# Shaping a nanobody against a DUF2505 protein

The target was a DUF2505 domain-containing protein from Actinomycetaceae, possibly a single domain of it: MNQSESEGKTMKFTESYEYEAPVAKVWQMLSDPAFVTSRDENLEIPDPTVETNAQANQIVSTTSGEVPPSMIPAAAQRFLKGGAEFLIREEWRLVDATTIHGALRAEGKGVPAYLQAQVELKQTPAGNTKATMNGEIKVNIPFLGAKLEKQALSFAPKLIAADKKAATDWLANN

The starting binder was a nanobody: EVQLVESGGGVVQPGGSLRLSCVASRIDLKKRSNAWYRQTPGNQRDWLATIKRSGKIHYADSVKGRFTVSRDNAKNTVYLQMNSLRPEDTALYYCRDNRGSYWGQGTLVTVSS

Modelled complex:
């Protein structure tokens, strides 16, 4: 399976998720490095480093750490001897009282792979916040890139569950 | 129920020292990151320091060199040693479990002459 490399394509994806809180509360949550840390710890990232800088209309969070072994695709093991380190940058902008836009980029240290996405967080009529993510994954490894991209996307339910649990806990305790 | 209980606050003169404790129940602090914050009236809680699961510690610039975090895993307790205290350190001090976003109820530190 070598389609993405032979065609020069990235693997595109769309995900959605809902927070049971209005946009204003979600903004507070995103500005709190404890939320990001909670999500990372739910993914069993052993020692994440999180830095969050929040201003009135902009939040920038950066996260670095080691990819947990359970989230390394089997096909990637030979390229990741000694483990894999990652860096994630999240940039959030408060567009208005009911809308947040986000830009996310994740990459591995010394690994020819990245994920980037645009996110819209929009308040629903019920007063919750719907997140819609549109993104792409590229693994620039000959012959294996498309397979690794598909395997990486197969982790999406685990990532969403970790984010939802962190949000549930944060909203309950803040 | 998860509980974090801070203690060790009090009144101290400028230049003095205090040691705060945070005892946890129903969670194991060594398996999570823990943090100290403080809050003055009318303001948001300010982050002071985090001790990671590994034991690595990061400090806010405002307290680096004066405050030291430690953890006693056998007692399920995180400490904040505060030295060279200043009047601007007067605040309600909280410990936090980052994974569950739990807060303690706080312990008051007053630095005045």
């Amino acid at each position: 399976m070598n389609q993405s490399e032979s065609e020069g394509k990235t693997m595109k994806f769309t995900e959605s998720y809902e927070y049971e809180a209005p946009v204003a509360k979600v903004w507070q949550m995103l500005s709190d490095p404890a939320f990001v840390t909670s999500r990372d710890e739910n993914l069993e990232i052993p020692d994440p480093t999180v830095e969050t800088n929040a201003q009135a209309n902009q939040i920038v969070s950066t996260t670095s750490g080691e990819v947990p072994p359970s989230m390394i695709p089997a096909a990637a093991q030979r390229f990741l001897k000694g483990g894999a380190e990652f860096l994630i940058r999240e940039e959030w902008r408060l567009v208005d009282a009911t809308t947040i836009h986000g830009a996310l980029r994740a990459e591995g240290k010394g690994v020819p792979a990245y994920l980037q996405a645009q996110v819209e967080l929009k308040q629903t009529p019920a007063g919750n916040t719907k997140a819609t993510m549109n993104g792409e994954i590229k693994v620039n490894i000959p012959f294996l890139g498309a397979k690794l991209e598909k395997q990486a996307l197969s982790f999406a339910p685990k990532l969403i569950a970790a984010d939802k649990k962190a949000a549930t806990d944060w909203l309950a305790n803040n | 129920e998860v509980q974090l209980v801070e203690s060790g606050g009090g009144v101290v003169q400028p230049g003095g020292s205090l040691r705060l404790s945070c005892v946890a129940s129903r969670i194991d602090l060594k398996k999570r990151s823990n943090a100290w914050y403080r809050q003055t009236p009318g303001n948001q809680r300010d982050w002071l320091a985090t001790i990671k699961r590994s034991g690595k510690i990061h400090y806010a610039d405002s307290v680096k060199g004066r405050f030291t975090v430690s953890r006693d895993n056998a007692k399920n307790t995180v400490y904040l040693q505060m030295n060279s205290l200043r009047p601007e350190d007067t605040a309600l001090y909280y410990c936090r479990d980052n994974r569950g976003s739990y807060w303690g109820q706080g312990t008051l530190v007053t630095v005045s002459s």

The site comprised a helical stretch around target Ala34 to Asn42, an acidic loop from Glu44 to Pro48, the adjoining strand, and the C-terminal helix bearing Lys165 to Asn173. Numbering runs sequentially along each chain, without an antibody scheme. All structures and binding outcomes here were predicted by computer, and none was measured. Each variant was built on and compared with the best design so far, the incumbent.

## CDR3 and the target's helices

The first variant, S101N/Y102L, ranked far worse. In the binder's CDR3 loop, Ser101 had rested against target Trp170, and Tyr102 against target Asn173. The variant had no reliable pose, so crowding at 101 and loss of the ring at 102 were only possible explanations.

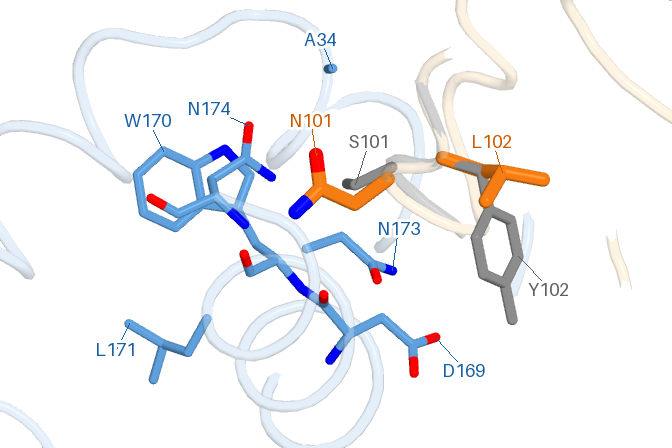
S101N/Y102L laid onto the incumbent's pose near target Trp170 and Asn173, with old side chains gray, new ones orange and target residues blue. Each close-up shows one of several predicted models, with close polar atoms joined by dashes; the description keeps to bonds found in a majority of the models.

With N98D/G100P/Y102F, predicted binding was much weaker. Binder Asn98 had touched target Ala34 and Thr37, while the Gly100 backbone hydrogen-bonded to target Asn173, which Tyr102 also met. No convincing complex emerged. Proline may have distorted the loop, or Asp98 may have brought negative charge too near target Glu41.

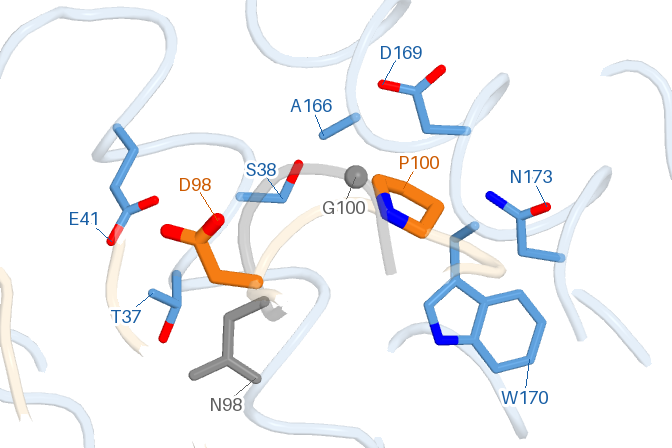
N98D and G100P overlaid on the incumbent's pose, with target Thr37, Glu41 and Asn173.

K56R/R96N gave far lower predicted affinity. Binder Lys56, in CDR2, had no consistent partner, but Arg96 had made a salt bridge to target Asp32, touched Ala34 and hydrogen-bonded to Asn174. Asparagine lacks arginine's reach and charge, which might explain why the variant could not be placed reliably.

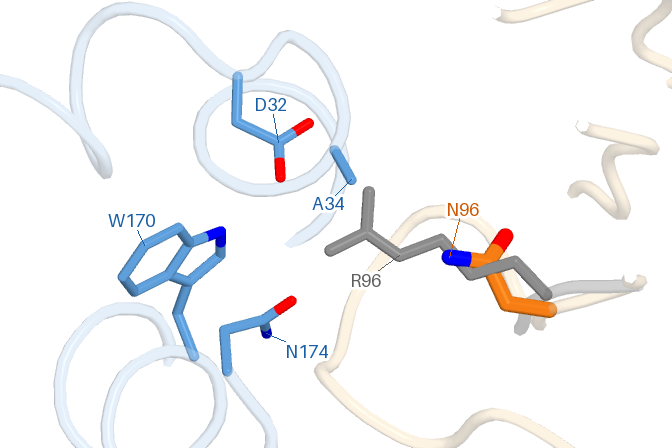
R96N superimposed on the incumbent's pose beside target Asp32, Ala34 and Asn174.

## Around target Glu41 and Asp47

S54D/N98S made the modelled interaction much weaker. In the binder's CDR2, Ser54 had hydrogen-bonded to target Asp47 through backbone and side chain, so an aspartate there probably set like charges together. Serine at 98 also offered less surface to target Ala34 and Thr37. The resulting pose was too uncertain to interpret.

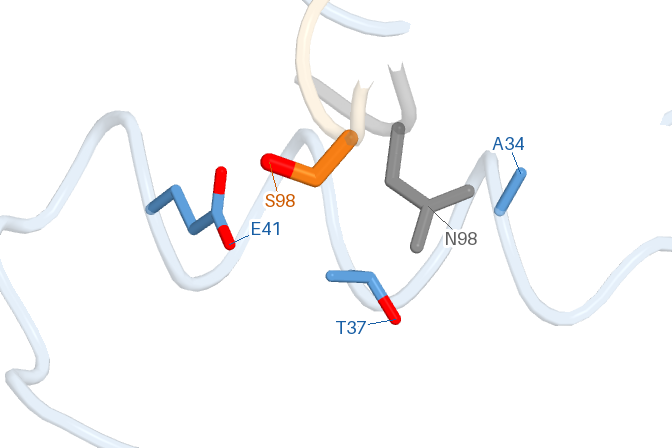
N98S laid onto the incumbent's pose near target Ala34 and Thr37.

The variant S33T/K52Q ranked far worse. Binder Ser33, in CDR1, had hydrogen-bonded to target Glu41, while Lys52 lay along target Asp47 and bonded to Thr49 and the Pro48 backbone. No dependable pose remained. Threonine's extra methyl may have crowded position 33, though the glutamine could also have contributed.

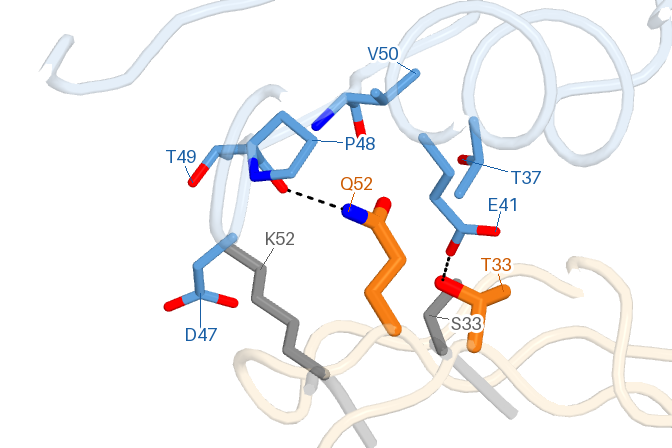
S33T/K52Q with target Glu41, Asp47, Pro48 and Thr49.

K52T/S54R/N98L ranked better and became the incumbent. Binder Thr52 traded the lysine's contacts for a hydrogen bond to target Asp47. Binder Arg54 kept the backbone bond to that aspartate and lay against it and Pro46, plausibly suiting the acidic loop. Leu98 in CDR3 still met target Thr37, although both it and binder Arg96 lost contact with Ala34. No single change could be credited.

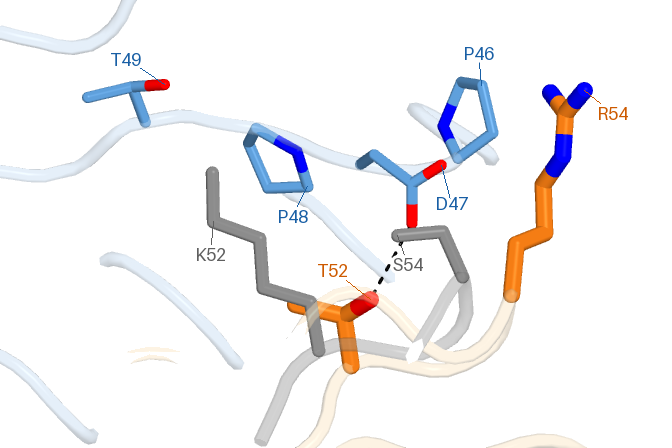
K52T and S54R beside target Pro46, Asp47, Pro48 and Thr49.

On that new background, R53V/L98F/R99H sharply lowered predicted affinity. Binder Arg53 had hydrogen-bonded to the backbone of target Glu44 and Ile45, and Arg99 had engaged target Ser38, Glu41 and Asn42. The variant found no clear docking position. Removing long, positive side chains from an acidic surface was a likely cost, and phenylalanine may have fitted poorly against target Thr37.

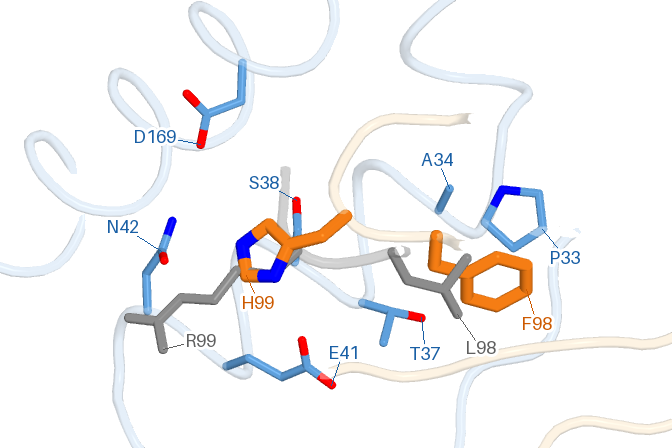
L98F and R99H with target Thr37, Ser38, Glu41 and Asn42.

Predicted binding for R32Y/S33R was far weaker. Binder Arg32 had only grazed target Glu41, whereas Ser33 was hydrogen-bonded to it. With no trustworthy pose to inspect, the simplest inference was that arginine needed more room than position 33 offered.

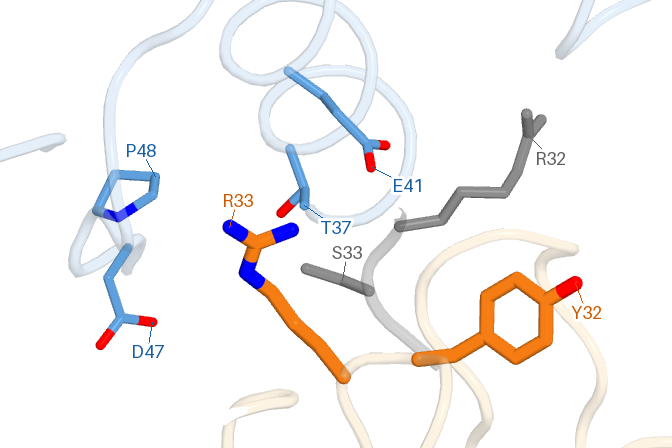
R32Y/S33R near target Thr37, Glu41 and Asp47.

## CDR1, CDR3 and the neighbouring surface

R96N/R99Y/Y102I ranked much worse. Binder Arg96 had still been bonded to target Asp32 and Asn174, and Arg99 to target Ser38 and Asn42. The variant, which could not be docked convincingly, removed both positive charges along with the ring at 102. Any of those losses might have mattered.

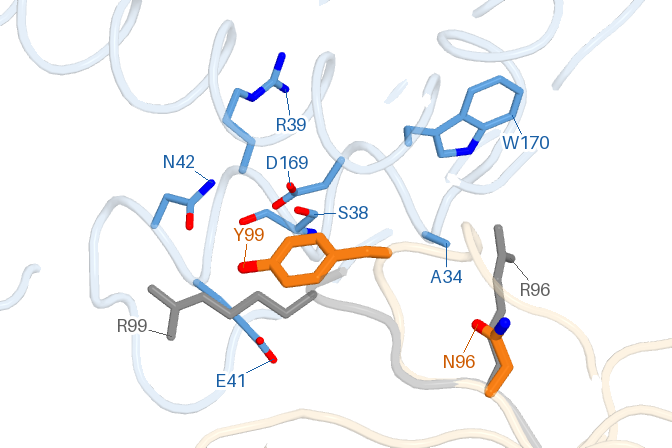
R96N and R99Y overlaid on the incumbent's pose, with target Ser38, Glu41, Asn42 and Trp170.

With N34T/G100D, the modelled interaction got stronger, and both changes were carried forward. Binder Asp100 formed a salt bridge with target Lys165, replacing glycine's backbone bond to Asn173. Binder position 34 had no steady target contact before or after.

Contacts also moved elsewhere. In the binder's framework, Tyr37 gained a hydrogen bond to target Asp32, and Gln44 met target Gln28. Binder Arg96 let go of target Asp32 and Asn174, and Arg99 lost its bond to target Ser38, so those links were evidently dispensable. The new charge pair may have driven this rearrangement, but an indirect effect of Thr34 remained possible.

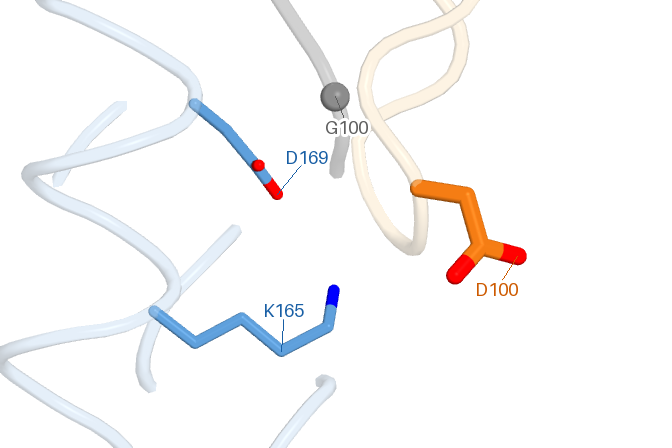
G100D beside target Lys165 and Asp169.

S33K/R99Q left predicted affinity far lower. Binder Ser33 and Arg99 had both contacted target Glu41, with the Arg99 backbone now bonded to target Lys165. No credible pose survived. Lysine complements glutamate in charge but may have been too long for position 33, while glutamine removed the charge at 99.

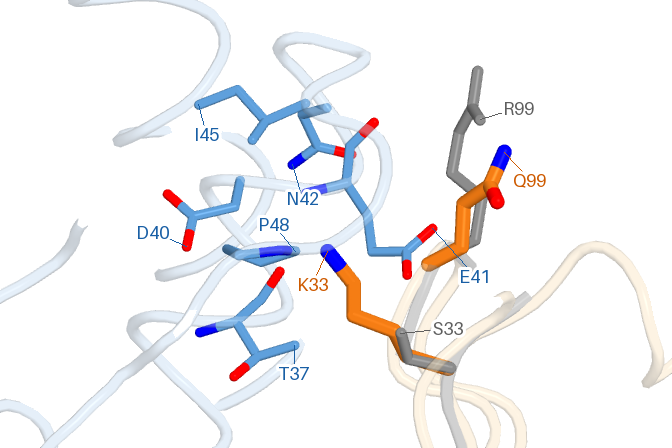
S33K/R99Q laid onto the incumbent's pose near target Thr37, Glu41 and Asn42.

The variant R32H/S101R ranked far worse. Binder Arg32 had merely brushed target Glu41, and Ser101 now sat against target Asp169. Arginine at 101 might have paired with that aspartate, yet the complex became uncertain, suggesting a lack of space or an unseen role for Arg32.

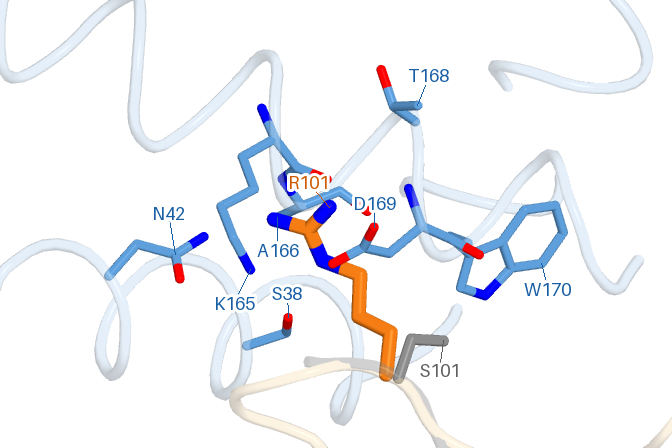
S101R superimposed on the incumbent's pose beside target Lys165, Asp169 and Trp170.

S33N/H58N greatly weakened predicted binding. Binder His58, in CDR2, had only skimmed target Pro48, Thr49 and Val50, while Ser33 was still bonded to target Glu41. The variant had no settled pose. A larger residue at 33 was again a suspect, though its effect was not isolated.

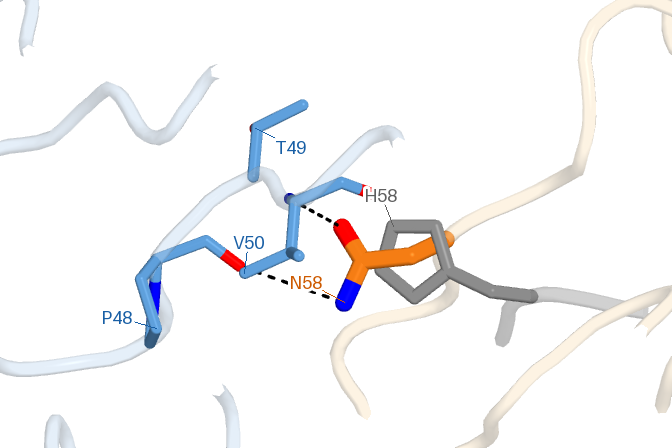
H58N near target Pro48, Thr49 and Val50.

S33A/S101G raised predicted affinity and became the incumbent. Binder Ala33 lost serine's side-chain hydrogen bond but kept the backbone bond to target Glu41 and nestled against it. Binder Gly101 drew back to light contact with target Asp169 and Asn173.

Elsewhere, binder Arg53 gained a salt bridge to target Glu41, Arg99 gained one to target Glu44, and Arg96 bonded to the backbone of target Asp169. The smaller side chains may together have let these arginines settle more favorably.

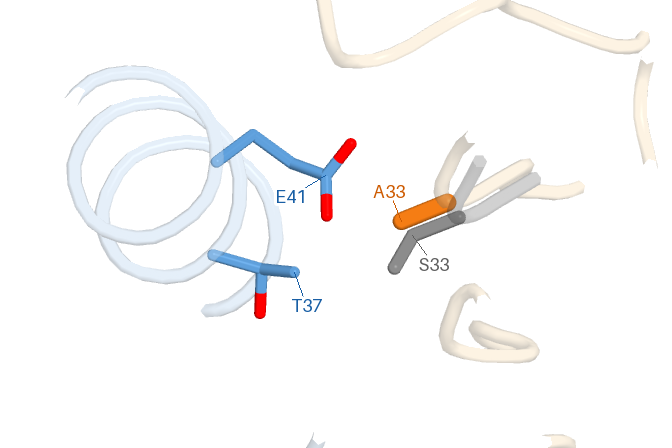
S33A beside target Thr37 and Glu41.

## CDR2 and CDR3 across the site

For R54K/K56L/R99W, the modelled interaction was far weaker. Binder Arg54 had covered target Pro46 and Asp47, and Lys56 by now hydrogen-bonded to target Thr49 and the Asp47 backbone. Leucine's side chain cannot make such bonds, nor can tryptophan replace Arg99's salt bridge to target Glu44. Either loss could help explain the lack of a reliable pose.

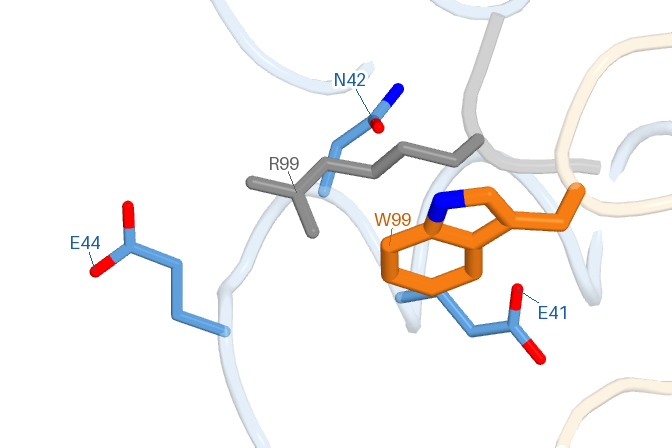
R99W with target Glu41, Asn42 and Glu44.

H58L/D100Q ranked much worse. Binder Leu58 made firmer contact with target Val50, but Gln100 lost the salt bridge to target Lys165 and only grazed that helix. Binder Arg53 also lost target Glu44 and Pro46, while Lys56 exchanged its bond to the target's Asp47 backbone for contact with Pro48. The added packing apparently could not repay the lost polar contacts.

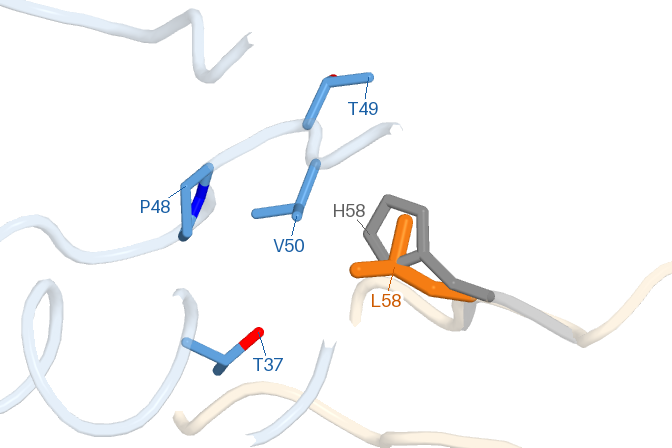
H58L beside target Pro48, Thr49 and Val50.

With R53N/K56Y/L98P, predicted binding was far weaker. Binder Arg53 had bridged target Glu41 and Glu44, Lys56 had held target Asp47 and Thr49, and Leu98 had lain across target Ala34, Thr37 and Ser38, with a backbone bond to Ser38. No clear pose was found. CDR2 lost positive charge, and proline may have bent CDR3 out of shape.

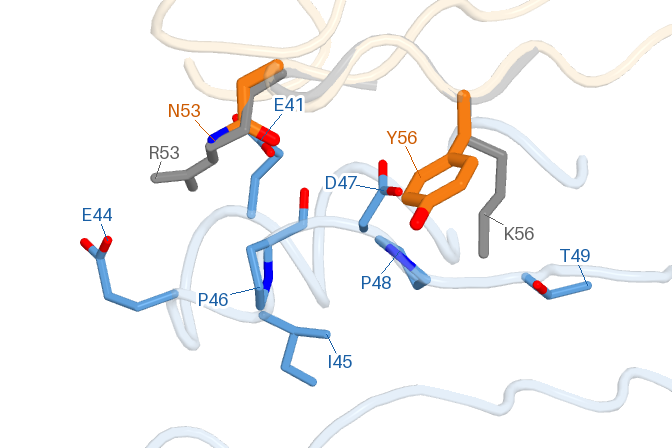
R53N and K56Y overlaid on the incumbent's pose, with target Glu41, Glu44, Asp47 and Thr49.

## The whole interface

The best design carried S33A/N34T/K52T/S54R/N98L/G100D/S101G. It ranked far better than the start and had a confidently predicted interface.

Its sequence was: EVQLVESGGGVVQPGGSLRLSCVASRIDLKKRATAWYRQTPGNQRDWLATITRRGKIHYADSVKGRFTVSRDNAKNTVYLQMNSLRPEDTALYYCRDLRDGYWGQGTLVTVSS

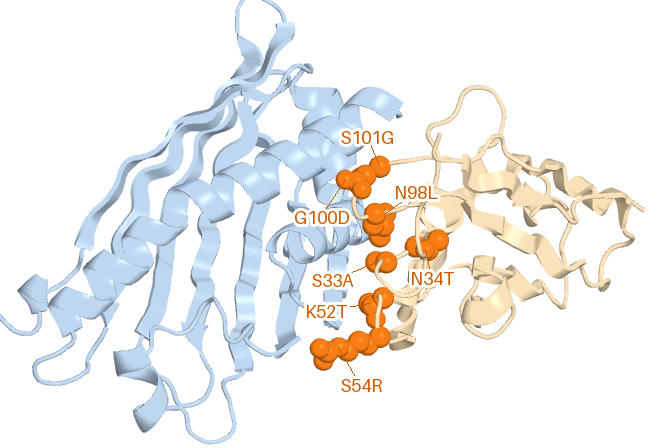
The final complex, with the target pale blue, the binder pale orange and side chains that differ from the start as orange spheres.

Because changes always came in groups, the preferences at individual positions remained inferences. The predictions favored long, positive side chains at binder positions 53 and 99, facing target Glu41 and Glu44, with binder Thr52, Arg54 and Lys56 gathered around target Asp47. Opposite target Lys165, they favored a negative charge, binder Asp100. Leucine suited position 98 against the helix bearing target Thr37, while binder Arg96 and framework Tyr37, Gln44, Trp47 and Trp103 extended the contact surface.

The predictions disfavored every variant that replaced binder Arg53, Lys56, Arg96 or Arg99, and likewise Arg32, His58 or Tyr102, where the contacts explained less. Proline in CDR3 and larger residues at 33 or 101 also appeared only in losing variants. Overall, they favored a binder with matched charges across the site, a moderately sized hydrophobic residue at 98, and very small residues at 33 and 101.